User: The target is a Brachyspira sugar-phosphate nucleotidyltransferase, possibly just one domain of it: MENNKNKSIRKLKTSSSIVKNYEYFTPSEAVYPIAELLKKYNINNILEPCDTNNNSNITKVLKEYNFNVYTSYIKENNYILNMPIQTNVFVVTNPPYSIKDDFIEKSIYLIEKNIINGFAFLLPTMALHGVKRHKFFNKLNNLGFSIKTLIFDKRVEFTSFENIKSLNKPWFDVAWFVFIKEKEVSNEVSFVKLQKKEKDNFEHLLV

The starting binder is a nanobody: QVQLVESGGGLVQPGRSLRLSCAASGYTGTIRYMAWYRQAPGKQRELVASIGIEGVTNYADSVKGRFTISRDNGKNTVYLQMNSLKPEDTAVYYCNVGGKEYWGQGTQVTVSS

The predicted pose of the binder on its target:
């Protein structure tokens, strides 16, 4: 048993929003940068595979940007890992962080099978580190996909069911990790503004 | 309810300019994505230009370099500056906000000698 690595992973899982994924919701203002980037690439068809009942702010904002958005219901075991099939979609989601590598690996498989044409995940910025992640990044570059990282100027504040009363903030920063086909592969870091916080759907959870 | 008021259309000679505007009222919150579409007789409606809340713009290839989209967030208003107009720009121009849900009634632009 790799106790030191497992303790570090277990500590992150127990001290972060990943352990109780249904209590952390992406705020609408975090979605604007990916929506605007994908419009520049003329991407029109989106899959949000972690959307419960079309209530995701990712789905809502992308629909407001006139994307065609397909969703799947995560609590019905309808993860990207098990999905049948909307083909020729670009995947956009905030996946469960405890299994983020499974999401990346499955997305690469789907790219290799020409089922999806790219993906963007909202992940902790520290996910740029790690031997396994760098192997994924190199494989994606070899497949002709550029890696774009969108770094916010402020910490993104999530709403959590457990943290609604305390208004506690996550201890980590997030970024969009965007994997997009280009004529010439170019890995880039972009700095984006986090727009003013707006009232979101899940404010009904505040008593 | 949500109303979109378009203005600025008309009849102009080729090579001239028009500025369209569309003001949205009754919309709750900030309008995130605003767009202009056009439809010529016997043709499908096509995107002309769009602008997101962060100011990122997109243009149809046929209008790049001639048309400029802009927005005033304080007024929930989108503008289309149309320069170097050509007869093929003749169409009804529609304002769109809130995704596919809200459309203006359209303003006619006619470019003819």
């Amino acid at each position: 048993m790799e106790n030191n690595k497992n303790k570090s992973i277990r500590k992150l899982k127990t001290s972060s929003s990943i352990v109780k994924n249904y209590e952390y919701f992406t705020p609408s203002e975090a979605v604007y940068p990916i929506a605007e980037l994908l419009k520049k690439y003329n991407i029109n068809n989106i899959l949000e595979p972690c959307d419960t009942n079309n209530n995701s702010n990712i789905t809502k904002v992308l629909k407001e940007y006139n994307f065609n958005v397909y969703t799947s219901y995560i609590k019905e075991n309808n993860y990207i890992l098990n999905m049948p099939i909307q083909t020729n979609v670009f995947v956009v989601t905030n996946p469960p962080y405890s299994i983020k590598d499974d999401f990346i690996e499955k997305s690469i498989y789907l790219i290799e099978k020409n089922i999806i044409n790219g993906f963007a995940f909202l992940l902790p910025t520290m996910a740029l580190h790690g031997v396994k992640r760098h192997k994924f990044f190199n494989k994606l570059n070899n497949l002709g996909f550029s890696i774009k990282t969108l770094i916010f100027d402020k910490r993104v504040e999530f709403t959590s069911f457990e943290n609604i009363k305390s208004l506690n903030k996550p201890w980590f920063d997030v970024a969009w990790f965007v994997f997009i086909k280009e004529k010439e592969v170019s890995n880039e870091v972009s700095f984006v503004k986090l727009q003013k916080k707006e009232k979101d759907n899940f404010e009904h959870l505040l008593v | 309810q949500v109303q979109l008021v378009e203005s600025g259309g008309g009849l102009v000679q080729p090579g001239r300019s028009l500025r369209l505007s569309c003001a949205a009222s009754g919309y709750t919150g900030t309008i995130r994505y605003m767009a202009w579409y056009r439809q010529a007789p016997g043709k499908q409606r096509e995107l002309v230009a769009s602008i997101g809340i962060e100011g990122v713009t997109n243009y149809a290839d046929s209008v790049k370099g001639r048309f400029t989209i802009s927005r005033d967030n304080g007024k929930n208003t989108v503008y289309l500056q149309m320069n170097s107009l050509k007869p093929e720009d003749t169409a009804v121009y529609y304002c769109n906000v809130g995704g596919k849900e809200y459309w203006g009634q359209g303003t006619q632009v006619t470019v003819s000698s």

Where do they meet?

Advisor: Every structure and outcome here is a computed prediction, with no binding measurement behind it. The nanobody's three CDR loops lie against a largely helical patch that includes target Tyr32, Glu36, Lys39, Lys40, Glu64 and Tyr65, along with loop residues Asn66, Gln195 and Glu198. Numbering runs sequentially along each chain, without an antibody scheme.

User: What does Glu54Tyr in CDR2 do?

Advisor: Predicted affinity is higher. The glutamate sits close to a like charge, target Glu36. Tyrosine keeps the backbone hydrogen bond to Glu36 and the packing on target Tyr32, Pro33, Glu36 and Gln195, and adds packing on target Lys193 and a hydrogen bond to its backbone. Less repulsion and longer reach probably both help. This candidate becomes the parent sequence, the basis for further changes.

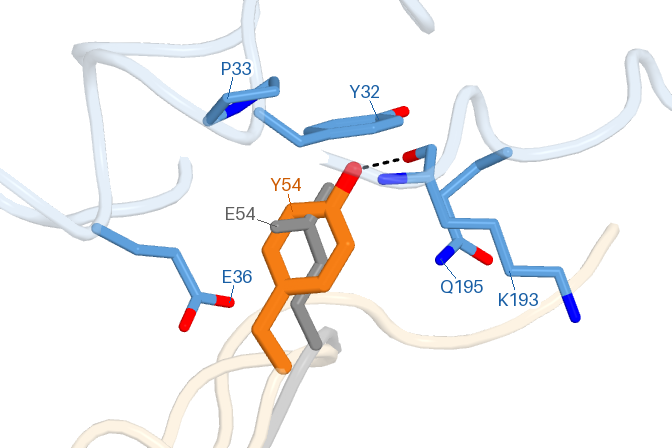
Glu54Tyr beside target Tyr32, Pro33, Glu36, Lys193 and Gln195, with the old side chain gray, the new one orange and target residues blue. Here and below, any dashes link polar atoms that lie close in one sampled model; the text follows the consensus of the predictions, so the two can differ.

User: And Gly99Thr in CDR3?

Advisor: The modelled interaction gets weaker. Glycine makes a backbone-to-backbone hydrogen bond with target Glu64, whereas threonine only grazes Glu64, Asn66 and Leu205. A branched side chain may prevent that close approach, and Gly99 stays.

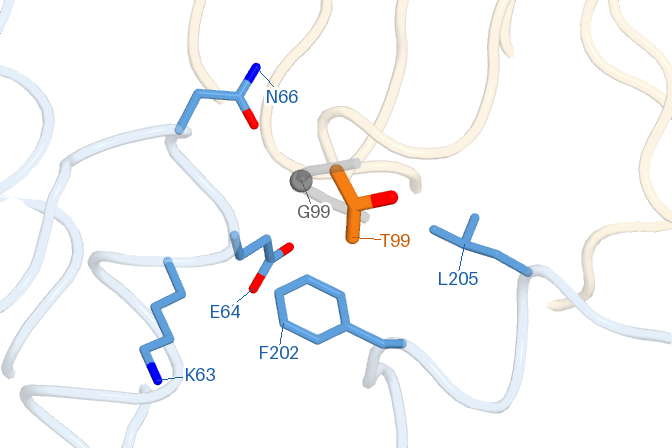
Gly99Thr near target Glu64, Asn66 and Leu205.

User: What about Tyr27Leu in CDR1?

Advisor: The calculation favors it. Tyrosine has no lasting contact, but leucine rests against target Asn201 and Phe202. Binder Ile31 and Val97 also reach Phe202, and binder Arg32 pairs with target Asp200, suggesting that the smaller hydrophobic side chain lets this target loop settle closer. Leu27 joins the parent sequence.

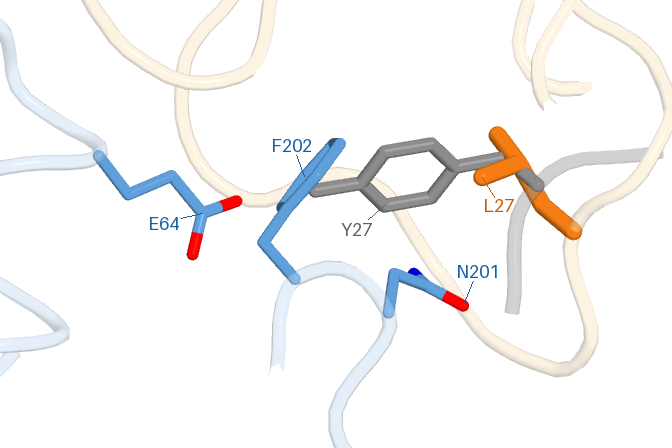
Tyr27Leu with target Glu64, Asn201 and Phe202.

User: How does Glu101Gly in CDR3 fare?

Advisor: Predicted affinity is about the same. Glutamate leans on target His204 and glycine makes no consistent contact, so that packing seems to be worth little. The parent sequence is unchanged.

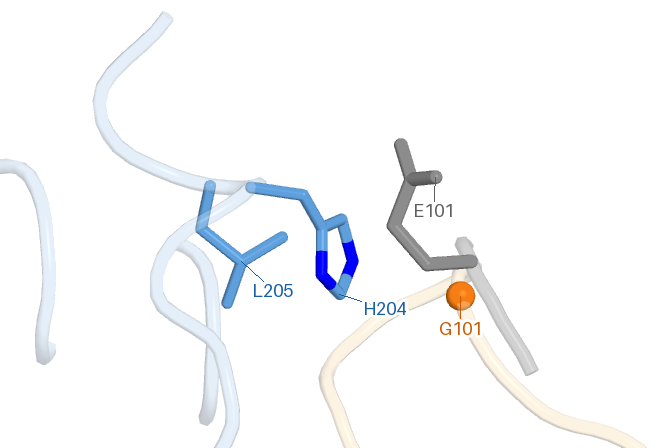
Glu101Gly near target His204 and Leu205.

User: And reversing the charge with Glu101Arg?

Advisor: It is roughly level by the score. Arginine finds no stable partner, and binder Ile31 leaves target Phe202. Neither charge nor size appears to matter much here, and Glu101 remains.

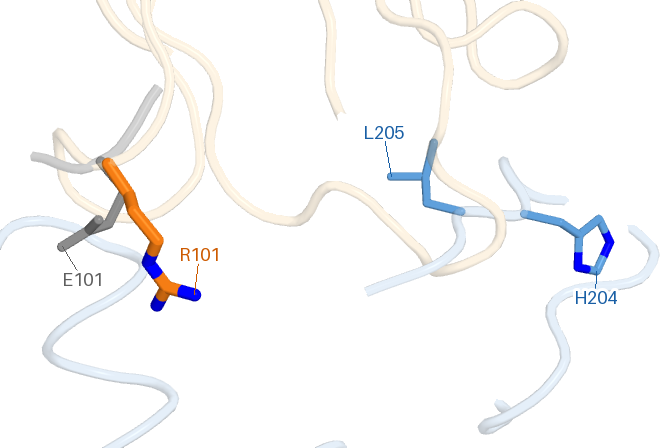
Glu101Arg near target His204 and Leu205.

User: What happens with Thr30Ile in CDR1?

Advisor: The candidate is far less likely to bind, by the model. Threonine hydrogen-bonds to target Glu198 through both side chain and backbone, and to target Asn201 through its backbone. Isoleucine, lacking the hydroxyl, lies against target Phe202 instead. The binder shifts, and its Val97 and Tyr102 come off Phe202. A small polar residue seems to suit this charged loop better, so Thr30 stays.

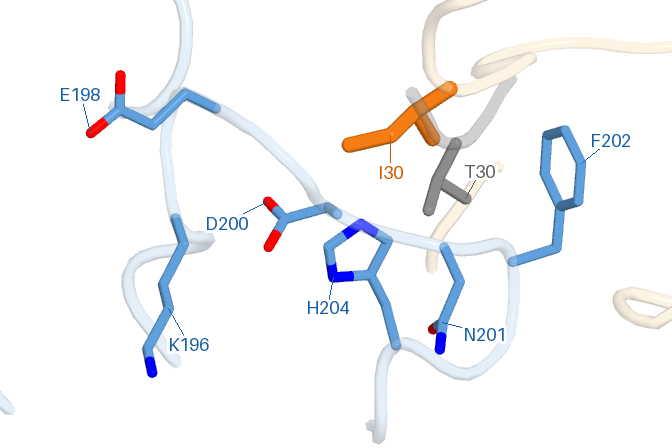
Thr30Ile beside target Glu198, Asp200, Asn201 and Phe202.

User: What about Arg32Lys, also in CDR1?

Advisor: The modelled interaction gets stronger. Arginine forms salt bridges with target Glu64 and Asp200 and a hydrogen bond to target Tyr32. Lysine trades these for a salt bridge with target Glu198, while still packing on target Tyr32 and Tyr65 and keeping the backbone bond to Tyr65. The slimmer cation may fit better, though the contacts alone do not explain the gain. Lys32 enters the parent sequence.

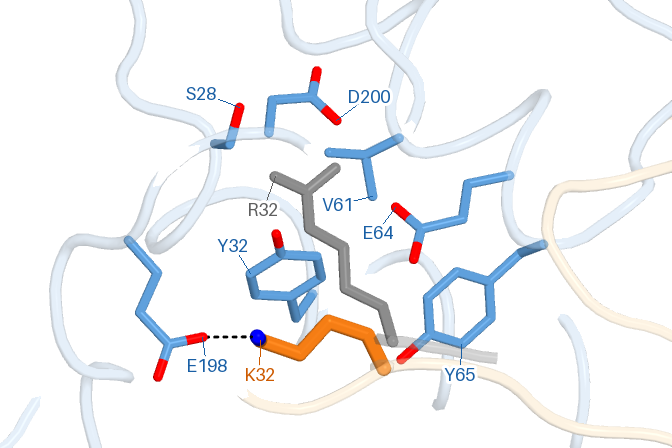
Arg32Lys among target Tyr32, Glu64, Tyr65, Glu198 and Asp200.

User: How does Tyr102Leu in CDR3 compare?

Advisor: It is far inferior by the score. Tyrosine packs against target Phe202 and His204 and hydrogen-bonds to the histidine, while leucine holds neither. Binder Leu27 and Thr30 also lose their grip on target Asn201 and Glu198. Hydrophobicity alone appears insufficient, and Tyr102 is retained.

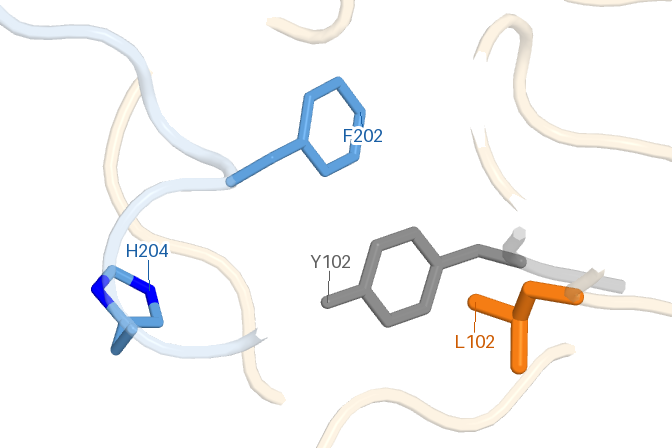
Tyr102Leu with target Phe202 and His204.

User: And Thr28Asn in CDR1?

Advisor: The calculation has no real preference. Both residues bond to target Asn201 through their backbone, which plausibly makes the side chain secondary. The parent sequence keeps Thr28.

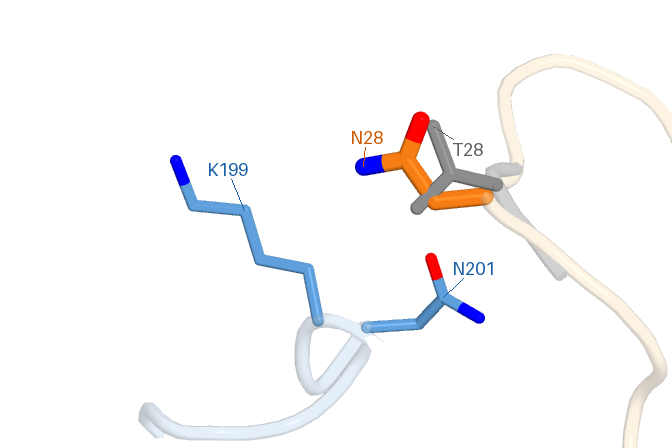
Thr28Asn near target Lys199 and Asn201.

User: What does Tyr54Arg do in CDR2?

Advisor: Predicted affinity is much lower. Tyrosine spans target Tyr32, Pro33, Glu36, Lys193 and Gln195, but arginine makes no lasting contact. The binder moves, and CDR1 loses contacts with target Asn201 and Glu198. Since tyrosine outperforms both glutamate and arginine, this spot seems to prefer a neutral ring to either charge. Tyr54 stays.

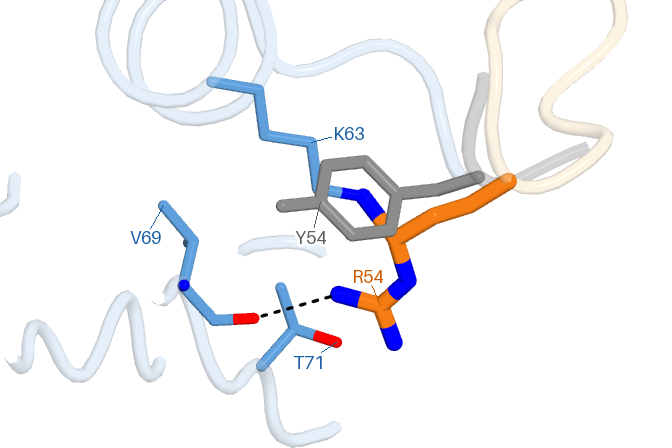
Tyr54Arg with target Lys63, Val69 and Thr71, the old binder laid onto the new pose.

User: What about Val56Lys in the same loop?

Advisor: The calculation strongly disfavors it. Valine packs against target Glu36 and Lys40, with a backbone hydrogen bond to Glu36. With lysine, the model cannot place the binder reliably, so repulsion from target Lys39 and Lys40 is only a possible explanation. Val56 remains.

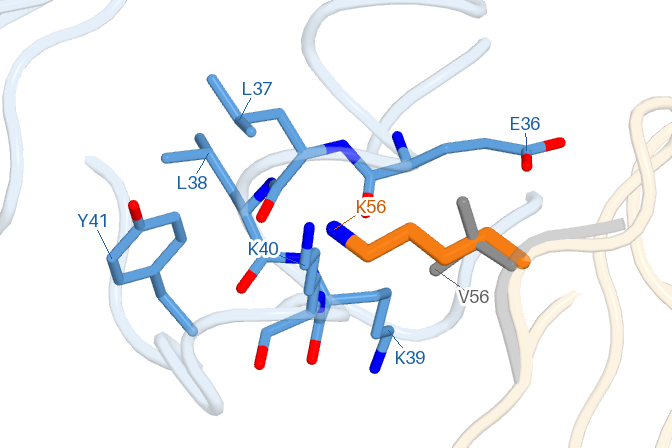
Val56Lys near target Glu36, Lys39 and Lys40, the variant laid onto the earlier design's pose.

User: And Ile53Lys, also in CDR2?

Advisor: Binding is much less likely, by the model. Isoleucine rests on target Gln195 and bonds to target Glu36 through its backbone. The lysine candidate has no trustworthy binding position, so its contacts cannot be read. A long, charged side chain may be hard to accommodate here, and Ile53 is kept.

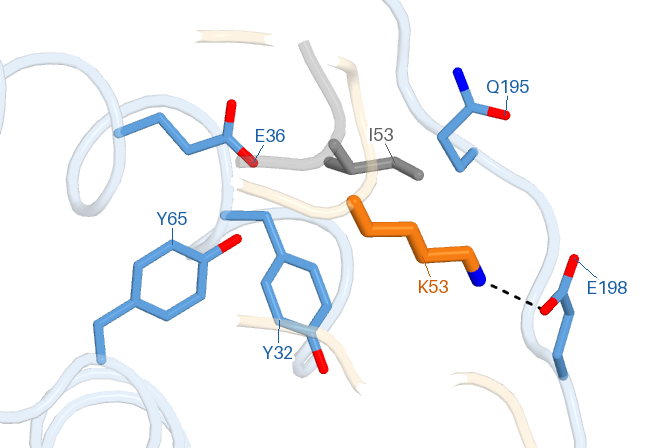
Ile53Lys with target Tyr32, Glu36, Tyr65, Gln195 and Glu198.

User: How does Tyr102Lys fare in CDR3?

Advisor: The modelled interaction gets far weaker. Like leucine, lysine replaces none of tyrosine's contacts with target Phe202 and His204, and CDR1 again slips from target Asn201 and Glu198. Both results suggest that the ring, perhaps with its hydroxyl, secures this edge of the interface. Tyr102 stays.

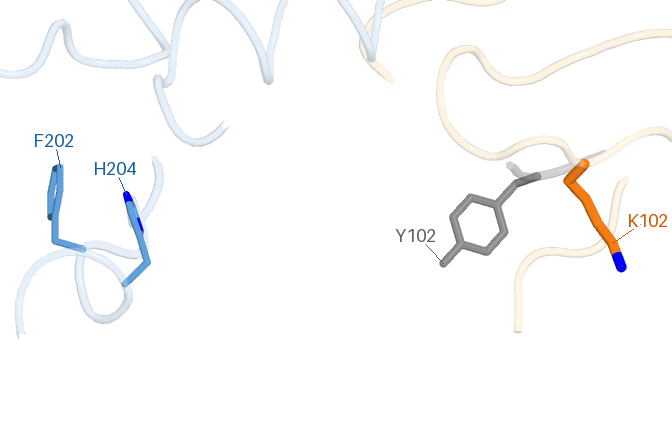
Tyr102Lys with target Phe202 and His204.

User: What happens with Gly29Asn in CDR1?

Advisor: Predicted affinity is lower. Glycine just brushes target Glu198 and asparagine packs against it, but binder Leu27 and Thr28 lose target Asn201, and binder Thr30 loses its backbone bond to Glu198. Glycine probably permits the loop shape those neighbors need, and it is retained.

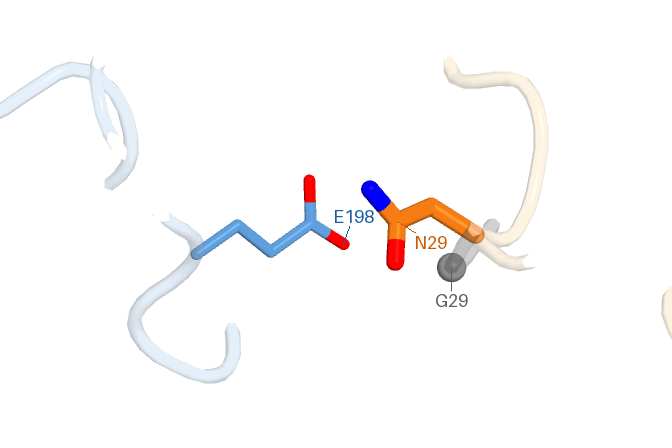
Gly29Asn beside target Glu198.

User: And Thr30Arg next door?

Advisor: That candidate is inferior by the score. In place of threonine's backbone bond to target Glu198, arginine forms a salt bridge with it and a hydrogen bond to target Gln195. However, binder Leu27 and Thr28 let go of target Asn201. As with isoleucine, a larger residue seems to disturb the surrounding fit, so Thr30 remains.

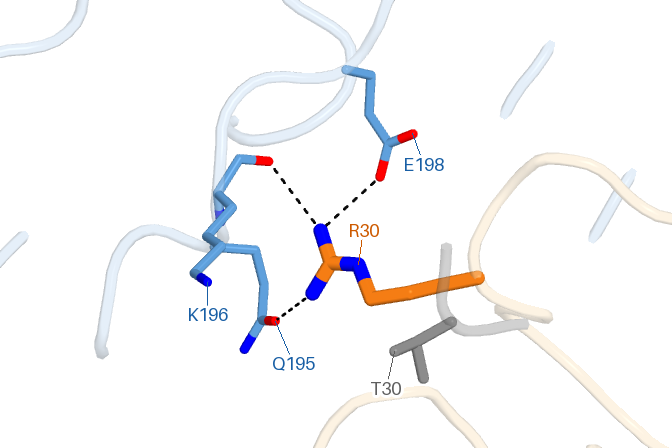
Thr30Arg with target Gln195, Lys196 and Glu198.

User: What about Gly55Asn in CDR2?

Advisor: The modelled interaction is essentially unchanged. Both residues only skim target Glu36, so the position appears peripheral, although binder Ile53 picks up packing on target Tyr32. The parent sequence keeps Gly55.

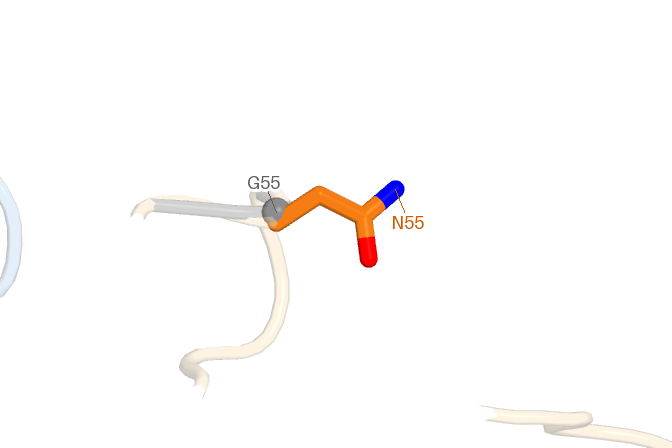
Gly55Asn, with no target residue close enough to be drawn.

User: How does Gly98Tyr in CDR3 do?

Advisor: It is disfavored by the calculation. Glycine hardly reaches target Glu64, Phe202 and Leu205, and tyrosine packs against all three. Yet binder Tyr102 loses its packing on target His204, so the added bulk may come at the expense of a more valuable contact. Gly98 stays.

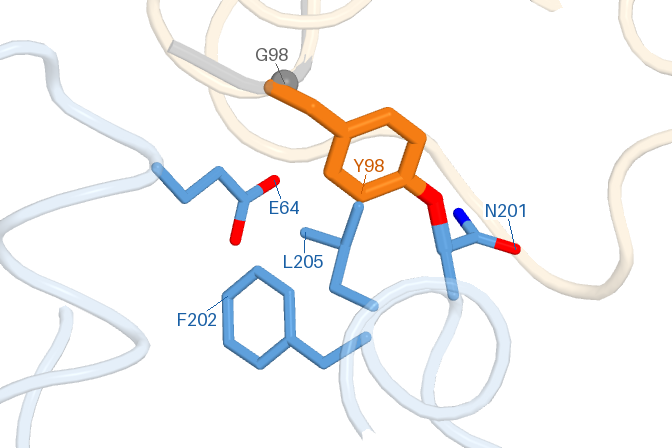
Gly98Tyr among target Glu64, Asn201, Phe202 and Leu205.

User: Which design comes out best overall?

Advisor: The one carrying Tyr27Leu, Arg32Lys and Glu54Tyr. Its predicted affinity is far higher than the starting nanobody's, and its interface is modelled with confidence.

Its sequence is: QVQLVESGGGLVQPGRSLRLSCAASGLTGTIKYMAWYRQAPGKQRELVASIGIYGVTNYADSVKGRFTISRDNGKNTVYLQMNSLKPEDTAVYYCNVGGKEYWGQGTQVTVSS

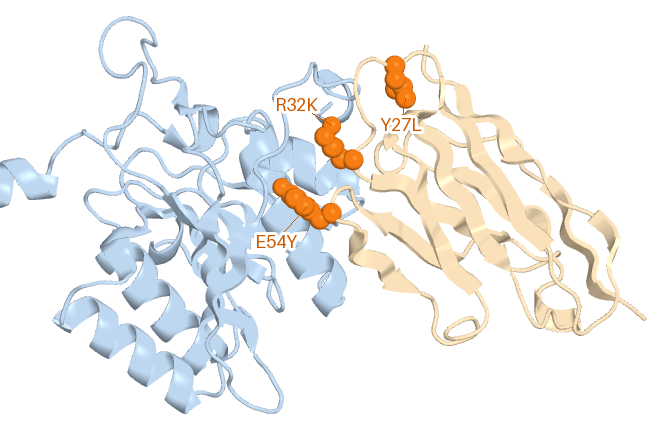
The whole final complex, with the target pale blue, the binder pale orange and the side chains that differ from the start as orange spheres.

User: What does this target want from a binder?

Advisor: The predictions favor a tyrosine on each flank: binder Tyr54 across target Tyr32, Pro33, Glu36 and Lys193, and binder Tyr102 against target Phe202 and His204. Between them, they favor lysine at binder position 32, lying on target Tyr32 and Tyr65 and pairing with Glu198. Along the target loop from Glu198 to Phe202, they prefer leucine at binder position 27 and a small polar threonine at 30. Compact hydrophobic residues suit binder positions 53 and 56, whose backbones bond to target Glu36.

Binder positions 28, 55 and 101 tolerate the changes tried, without gain. The calculations argue against a positive charge at binder positions 53, 54 or 56, losing the ring at 102, enlarging residue 30, or adding bulk at glycines 29, 98 and 99, since even a new contact can cost the neighboring residues theirs.